# A minibinder against an AbiEii/AbiGii toxin family nucleotidyl transferase

The binder covers an arginine-rich surface where several helices and a loop meet on its target, a Bacillota nucleotidyl transferase of the AbiEii/AbiGii toxin family. All structures and outcomes here are computed predictions, not experimental measurements.

Target sequence, possibly one domain of the protein: MESVLSEKLHTILVRAENNSRSKDYYDIYTILNKQLEKIDFEDLKVAVSLTFRYRQTVISKERAVEIINLIKLDEAIRDRWDRYQKKNPYAKGINFELVIETIYKLINEVM

Starting binder: MTKEEKREILAAAIERLPAAVEYFRRALNEAGAENAEEIAVEAERVKDAFKAIVWGLYIEPDDPDRDDELLDEHGAYQLQLFEIILELRARAQ

The predicted pose of the binder on its target:
């Protein structure tokens, strides 16, 4: 669970505005908002550190926030999210702003 | 387009990314406040061109042809360009 979140966060930050996979945004939102009680945040911090080390990725918290700012403003990502919601009714009602807010909170907690 | 053709196009783009990063890193090292923004705009155009390649290859959100290893590698180079652009813009101030 924590390792899944850490891999999703890594993918989102590394691919940034090149990430066309809307499911990554859906998964990170739903795990953090629908399964929050199952998450050990100390274990999550460790999992994030290990994932970034294993993948040889160096991204500061400040840079991570700037990357999420790019994603937030990217029209192609938003258009893809709208199509994802139309294709997947279970994602209806999760606007992209909620996903972005969730990711900012995650970054502040674990980076 | 076949899965193999998508992989070949993405791999070819990745092969060109180190030279692009090196070019703009040298341009950054030589930049002054008077020309840093023009260089940053050029770097953004290149970064956007490489972004367009990825978006053109994987049109559907759940495209099964995605190559995660190549996409991560492409992304890592894209982040280096982003860093260079940020430094150029700081110098232009």
């Amino acid at each position: 669970m924590e390792s899944v979140l850490s891999e999703k966060l890594h993918t989102i930050l590394v691919r940034a505005e090149n990430n066309s996979r809307s499911k990554d945004y859906y998964d990170i939102y739903t795990i953090l908002n629908k399964q929050l009680e199952k998450i050990d945040f100390e274990d999550l911090k460790v999992a994030v550190s290990l994932t970034f080390r294993y993948r040889q990725t160096v991204i500061s918290k400040e840079r991570a926030v700037e990357i999420i700012n790019l994603i937030k403003l990217d029209e192609a990502i938003r258009d893809r999210w709208d199509r994802y919601q139309k294709k997947n009714p279970y994602a209806k009602g999760i606007n992209f702003e909620l996903v972005i807010e969730t990711i900012y909170k995650l970054i502040n907690e674990v980076m | 387009m076949t899965k193999e053709e998508k992989r070949e196009i993405l791999a070819a783009a990745i092969e060109r990314l180190p030279a692009a990063v090196e070019y703009f890193r040298r341009a950054l090292n030589e930049a002054g406040a008077e020309n840093a923004e023009e260089i940053a705009v050029e770097a953004e155009r290149v970064k956007d061109a490489f972004k367009a390649i990825v978006w053109g290859l994987y049109i559907e959100p759940d495209d099964p042809d995605r190559d995660d290893e190549l996409l991560d590698e492409h992304g890592a180079y894209q982040l280096q360009l982003f860093e260079i652009i940020l430094e150029l813009r700081a110098r232009a101030q």

The 93-residue binder meets this surface with its second and third helices and the loop between them. Every change is made in the binder, and each mutant is built from and compared with the running best, initially the starting design.

## Ile59Gly and Phe82Arg

Predicted binding under Ile59Gly and Phe82Arg is severely impaired, and the mutant has no reliable placement. Before the changes, the backbone of loop residue Ile59 hydrogen-bonds to target Arg80 and Arg83, while Phe82, in the third helix, rests against target Glu66, Ile67 and Leu70. Glycine may slacken the loop and arginine may suit that largely hydrophobic patch poorly, but their effects cannot be separated.

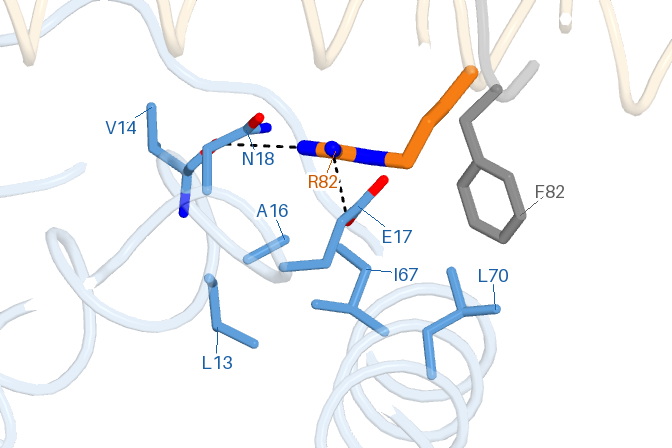
Phe82Arg near target Ile67 and Leu70, with the old side chain gray, the new one orange and target residues blue. In every panel, a dashed line is a polar contact in that particular model; the discussion ignores those that don't recur across predictions.

## Leu86Glu

Leu86Glu leaves the binder's predicted hold far looser, with no dependable pose. In the third helix, Leu86 lies against target Arg63 and Glu66. Glutamate could in principle pair with the arginine, but it probably sacrifices nonpolar contact and brings negative charge too near Glu66.

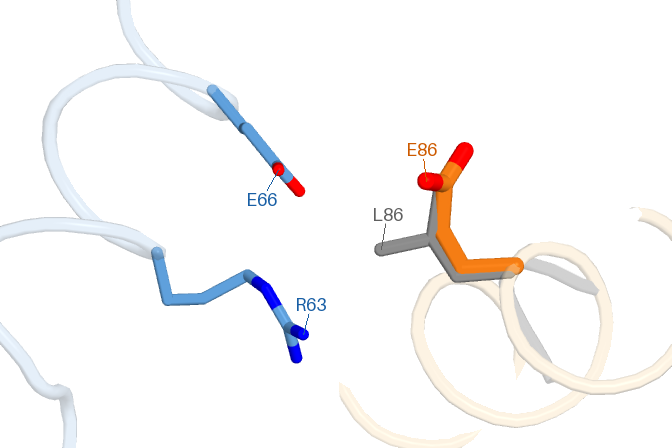
Leu86Glu laid onto the earlier pose, beside target Arg63 and Glu66.

## Asp62Met and Leu71Met

Swap in Asp62Met and Leu71Met, and the binder is expected to be much weaker. Loop residue Asp62 had formed a salt bridge with target Lys87, and Leu71, in the third helix, had leaned on target Arg15. Methionine cannot supply the charge and is more flexible than leucine. Either change could explain why no convincing complex emerges.

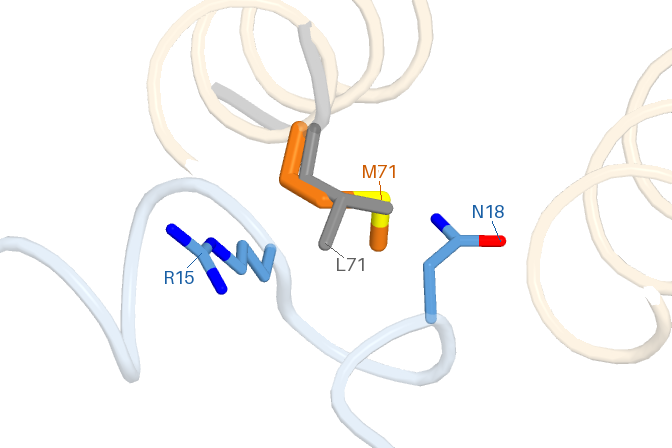
Leu71Met laid onto the earlier pose, near target Arg15 and Asn18.

## Asn29Asp and Ile59Thr

For the Asn29Asp and Ile59Thr mutant, the computed verdict is an improved binder. Position 29, in the first helix, has no steady target contact before or after. Thr59 keeps the backbone hydrogen bonds to target Arg80 and Arg83, and binder Pro61 gains contact with target Arg83 and Tyr84. Threonine, branched like isoleucine but more polar, may seat the loop better, though aspartate's negative charge could also help against a basic surface. Both changes are carried forward.

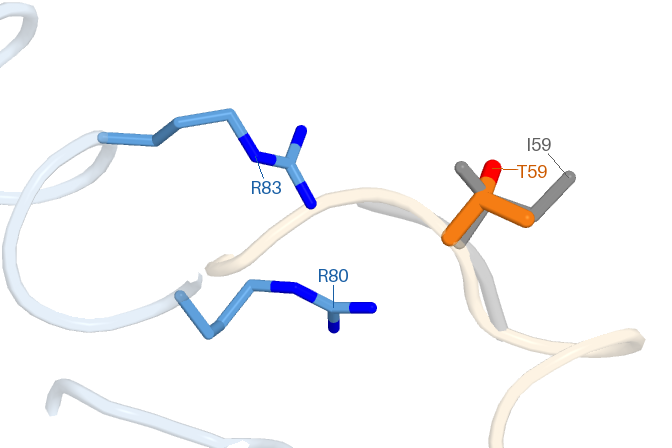
Ile59Thr beside target Arg80 and Arg83.

## Tyr58Ser and Thr59Gln

With Tyr58Ser and Thr59Gln, predicted binding suffers badly. Ser58 retains the backbone hydrogen bond to target Arg80 and adds a hydrogen bond to target Ser20, but Gln59 loses its backbone bonds and only grazes Arg80. The binder's Glu60 and Asp62 lose their salt bridges to target Arg83 and Lys87, and its Pro61 leaves Arg83. Together the changes appear to unseat the loop, at a cost the new bond does not repay.

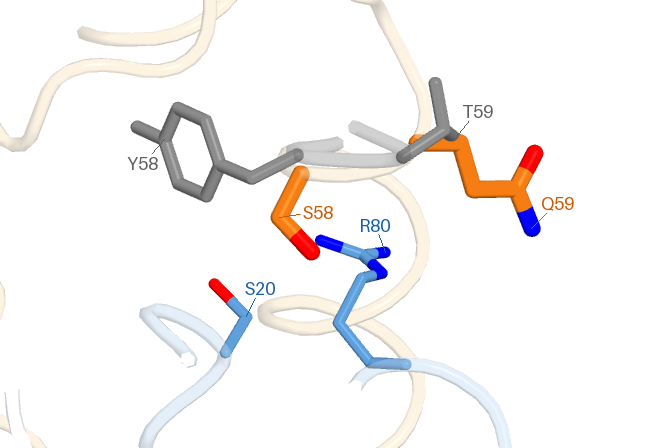
Tyr58Ser and Thr59Gln with target Ser20 and Arg80.

## Pro61Leu

Modelled binding deteriorates sharply with Pro61Leu, and the binder's position becomes uncertain. In the running best, Pro61 nestles against target Arg80, Arg83 and Tyr84. Leucine is also nonpolar, so the loss suggests that proline's compact ring, or its restraint on the loop backbone, is what matters.

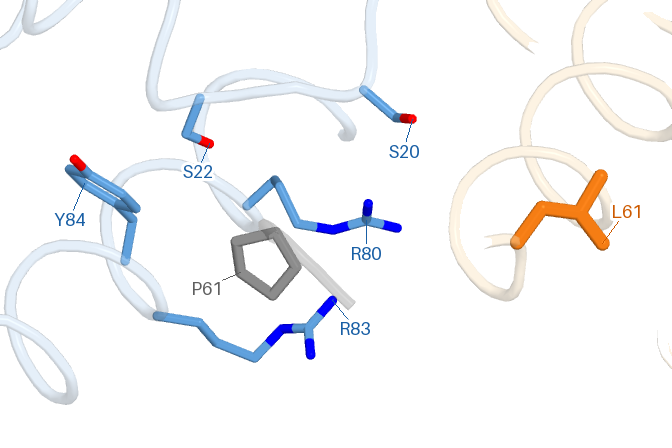
Pro61Leu laid onto the earlier pose, near target Arg80, Arg83 and Tyr84.

## Ile9Thr

Binding under Ile9Thr is predicted to improve. Neither residue at this first-helix position makes steady contact with the target, so the contacts do not explain the gain. The change joins the running best.

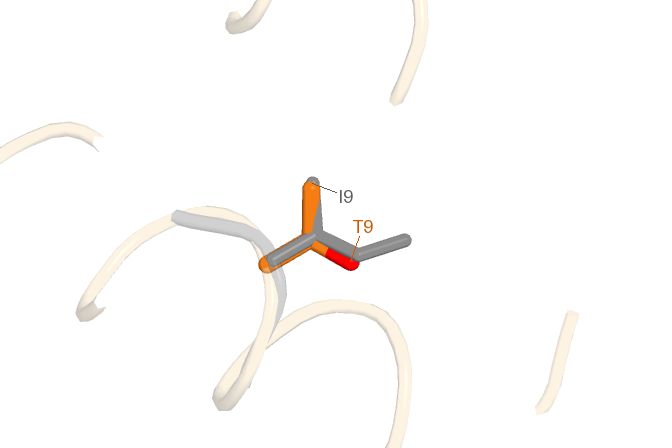
Ile9Thr, with no target residue close enough to be drawn.

## Trp55Arg and Leu86Glu

Trp55Arg and Leu86Glu leave the modelled hold far looser, without a credible pose. Trp55, in the second helix, had hydrogen-bonded to the backbone of target Glu17 and fitted among target Asn19, Ser20, Ala76, Ile77 and Arg80. Arginine lacks its broad aromatic face and would put positive charge near Arg80. However, Leu86Glu, which replaces the leucine against target Arg63, was already very damaging alone, so the cost of Trp55Arg is unknown.

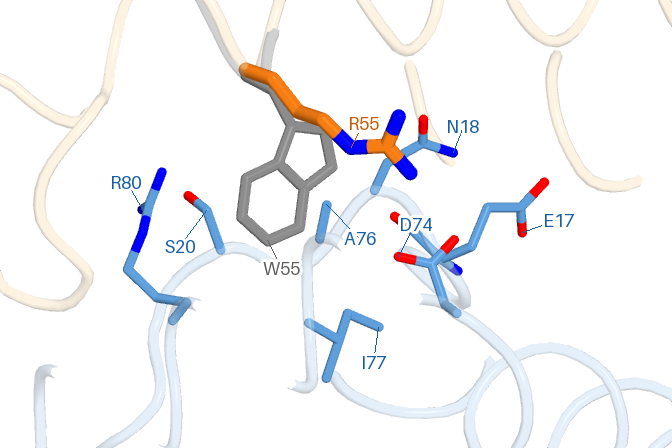
Trp55Arg laid onto the earlier pose, near target Glu17, Ile77 and Arg80.

## Asp68Leu and Glu83Asp

Swap in Asp68Leu and Glu83Asp, and the predicted result is a much weaker binder in a different pose. Both residues belong to the third helix, where Asp68 had formed salt bridges with target Arg15 and Arg21, and Glu83 with target Arg63. Now Leu68 touches target Tyr54, while Asp83 pairs with target Lys23 and sits near the like charge of target Asp27. Removing one acid and shortening the other plausibly undoes the charge matching that sets the helix in place.

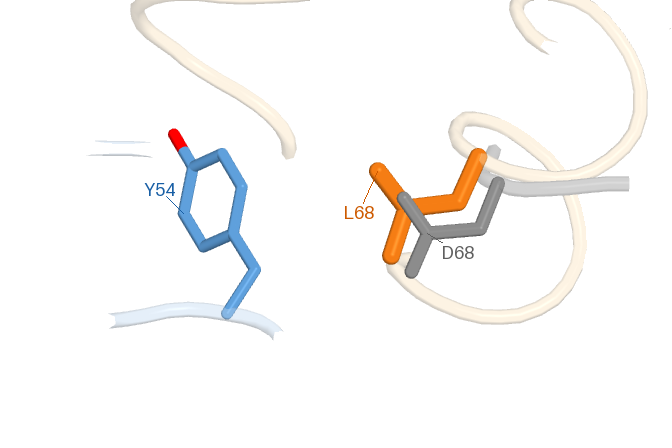
Asp68Leu near target Tyr54, with the old binder laid onto the new pose.

## His74Phe

The computed verdict on His74Phe is an improved binder. Both rings lie against target Asn18 from the third helix, while the binder's Lys51 and Gln78 lose some contact with that asparagine. Phenylalanine may offer a better nonpolar face here, although no new contact accounts for the gain. The change is carried forward.

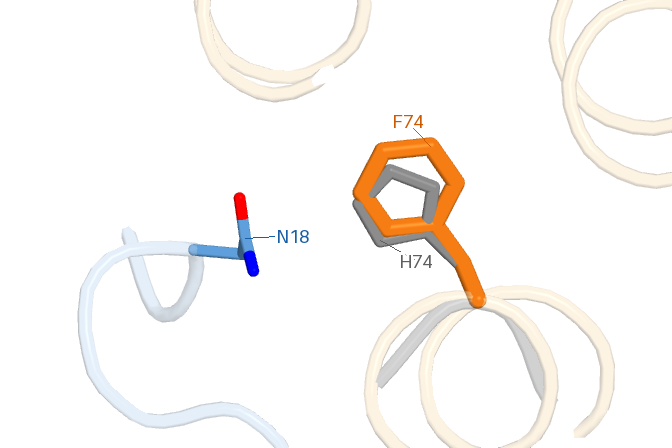
His74Phe beside target Asn18.

## Leu71Tyr

In the case of Leu71Tyr, predicted binding suffers heavily. Leucine had rested against target Arg15, whereas the tyrosine mutant finds no trustworthy pose. The larger, rigid ring probably fits poorly in the space beside that arginine.

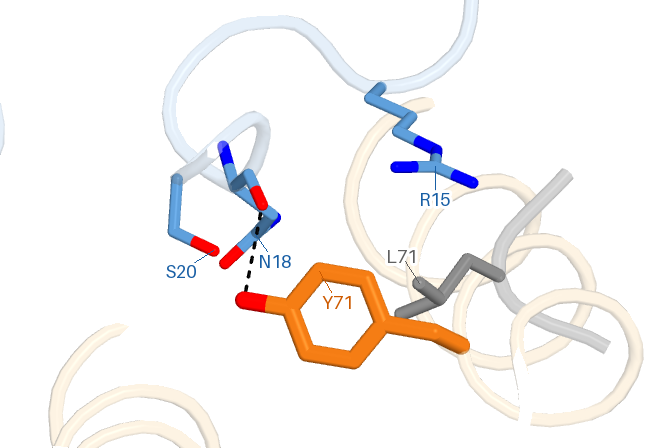
Leu71Tyr near target Arg15, Asn18 and Ser20.

## Pro61Ser

Computed binding deteriorates with Pro61Ser. Serine keeps none of proline's steady contacts with target Arg80, Arg83 and Tyr84. Along the binder's loop, Thr59 loses its backbone bond to target Arg83, Asp62 its salt bridge to target Lys87, and Arg66 its bond to the backbone of target Ser20. Since both leucine and serine fall short, proline likely organizes the loop as well as touching the target.

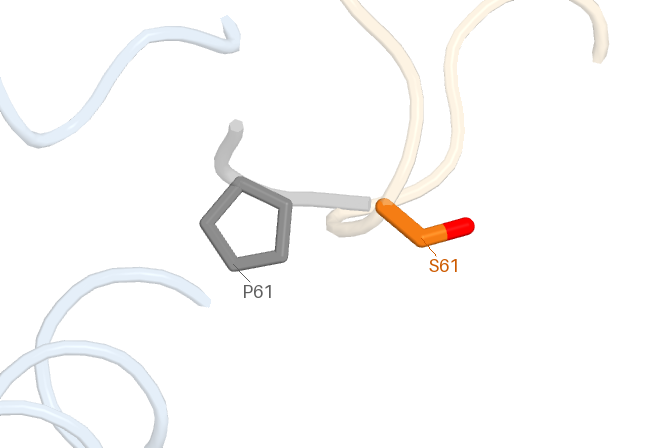
Pro61Ser, with the old binder laid onto the new pose and no target residue close enough to be drawn.

## Lys51His and Trp55Lys

Under Lys51His and Trp55Lys, predicted binding is greatly impaired and no pose is convincing. In the second helix, Lys51 had touched target Glu17 and formed a salt bridge with target Asp74. Histidine is shorter and mostly uncharged, while lysine cannot reproduce tryptophan's broad fit beside target Ile77 and Arg80. Either loss could be responsible.

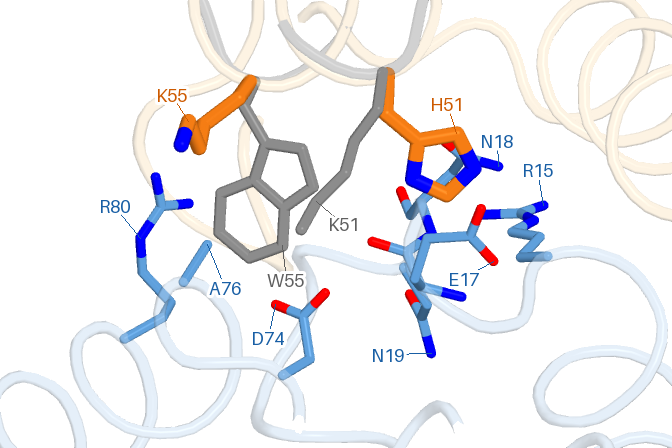
Lys51His and Trp55Lys laid onto the earlier pose, near target Glu17, Asp74 and Arg80.

## Phe74Met

Phe74Met leaves the expected hold looser. Methionine only brushes target Asn18, and the salt bridge from binder Asp62 to target Lys87 disappears. Binder Val54 and Asp68 gain contact with target Asn18 and Arg15, respectively, but binder Asp48 approaches the like charge of target Glu17. Taken with the histidine result, this suggests that position 74 benefits from a side chain that is both flat and nonpolar.

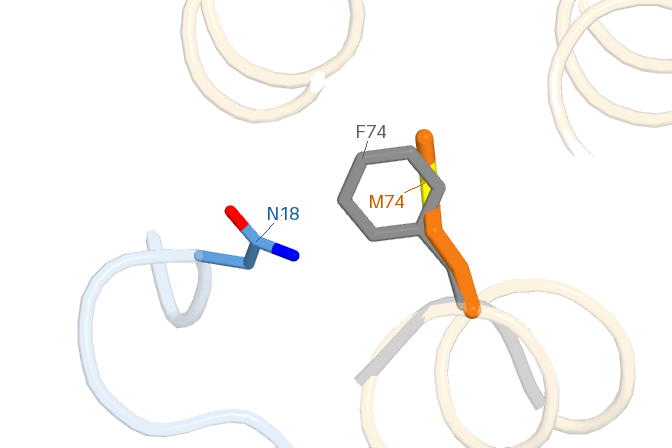
Phe74Met beside target Asn18.

## Leu71Ile

Swap in Leu71Ile, and the binder is predicted to be far weaker. Isoleucine still touches target Arg15, and binder Asp68 gains contact there, yet the binder's loop loses its links from Thr59 to target Arg80, Asp62 to target Lys87, and Arg66 to the backbone of target Ser20. Branching nearer the backbone may shift the helix and its adjoining loop. The tyrosine and methionine mutants are also consistent with a need for leucine's shape.

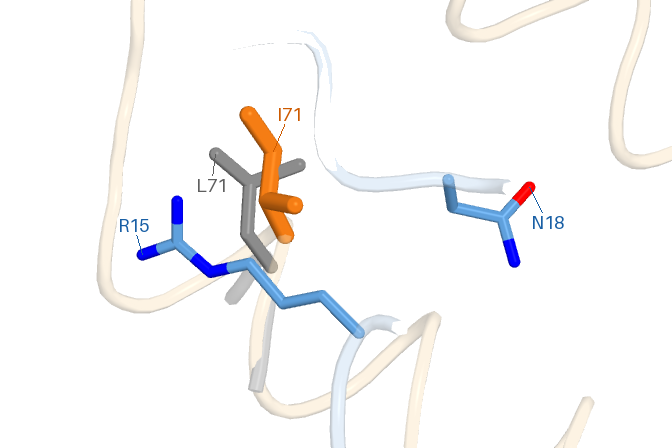
Leu71Ile near target Arg15 and Asn18.

## Lys51Tyr

For Lys51Tyr, the computed verdict is a severely impaired binder with no reliable placement. Lysine had reached past target Glu17 to pair with target Asp74, which bulky, neutral tyrosine cannot do. This result, like the mutant containing histidine, fits a preference for a long, positive side chain between these acids.

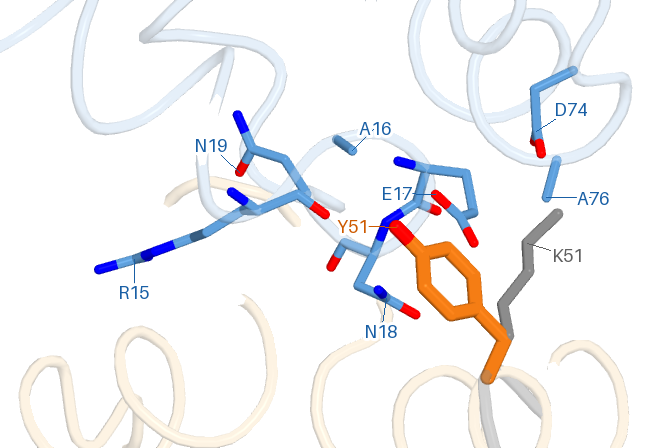
Lys51Tyr laid onto the earlier pose, near target Glu17 and Asp74.

## Arg66His

With Arg66His, predicted binding is essentially unaffected. In the loop, histidine keeps a hydrogen bond to target Ser20 and contact with target Arg21. It gives up the bond to the Ser20 backbone but also removes a positive charge near target Arg80, and these effects may cancel. The running best retains arginine.

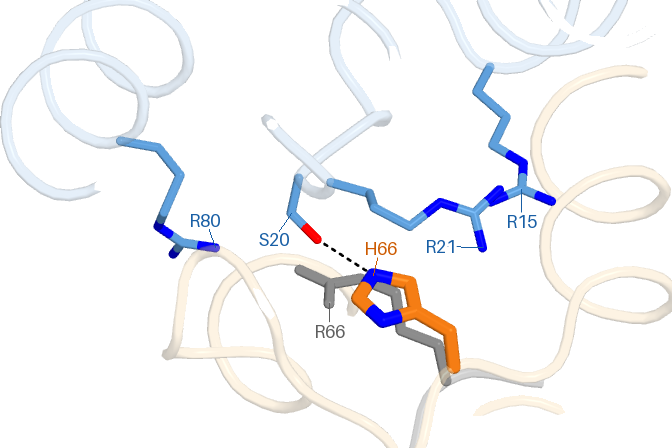
Arg66His near target Ser20, Arg21 and Arg80.

## What this target wants from a binder

The best design overall carries Ile9Thr, Asn29Asp, Ile59Thr and His74Phe. It is predicted to bind far better than the starting design, with a confidently modelled interface.

Final binder: MTKEEKRETLAAAIERLPAAVEYFRRALDEAGAENAEEIAVEAERVKDAFKAIVWGLYTEPDDPDRDDELLDEFGAYQLQLFEIILELRARAQ

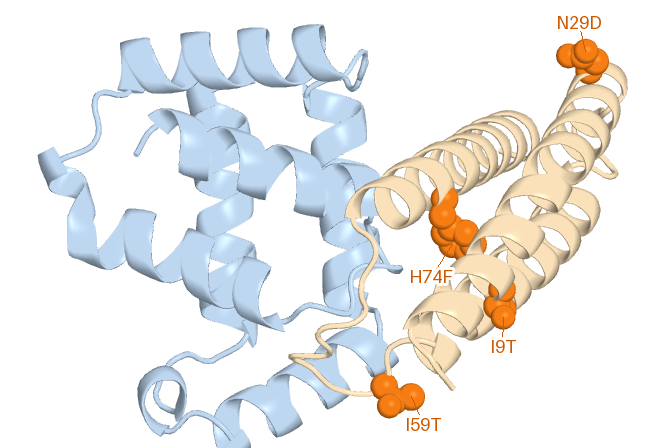
The final complex, with the target pale blue, the binder pale orange and the side chains that differ from the start as orange spheres.

On the binder's second helix, the predictions favor a long, positive Lys51 beside target Glu17 and Asp74. Trp55 supplies a broad aromatic anchor, though it is never changed alone.

In the binder's loop, they favor Pro61 against target Arg80, Arg83 and Tyr84, with Thr59 presenting its backbone to the arginines. The salt bridge from Asp62 to target Lys87 disappears in several mutants predicted to be weaker and seems worth preserving. Position 66 accepts arginine or histidine.

On the binder's third helix, they favor Leu71 against target Arg15, a nonpolar ring at 74 against target Asn18, and Leu86 against target Arg63. Paired changes also support, less directly, keeping Phe82 on the hydrophobic patch and Asp68 and Glu83 opposite the target's arginines.

The predictions disfavor replacing Pro61, reshaping Leu71, removing the charge at 51 or introducing an acid at 86. Basic as this surface is, its arginines appear to need well-fitted nonpolar partners as well as opposite charges.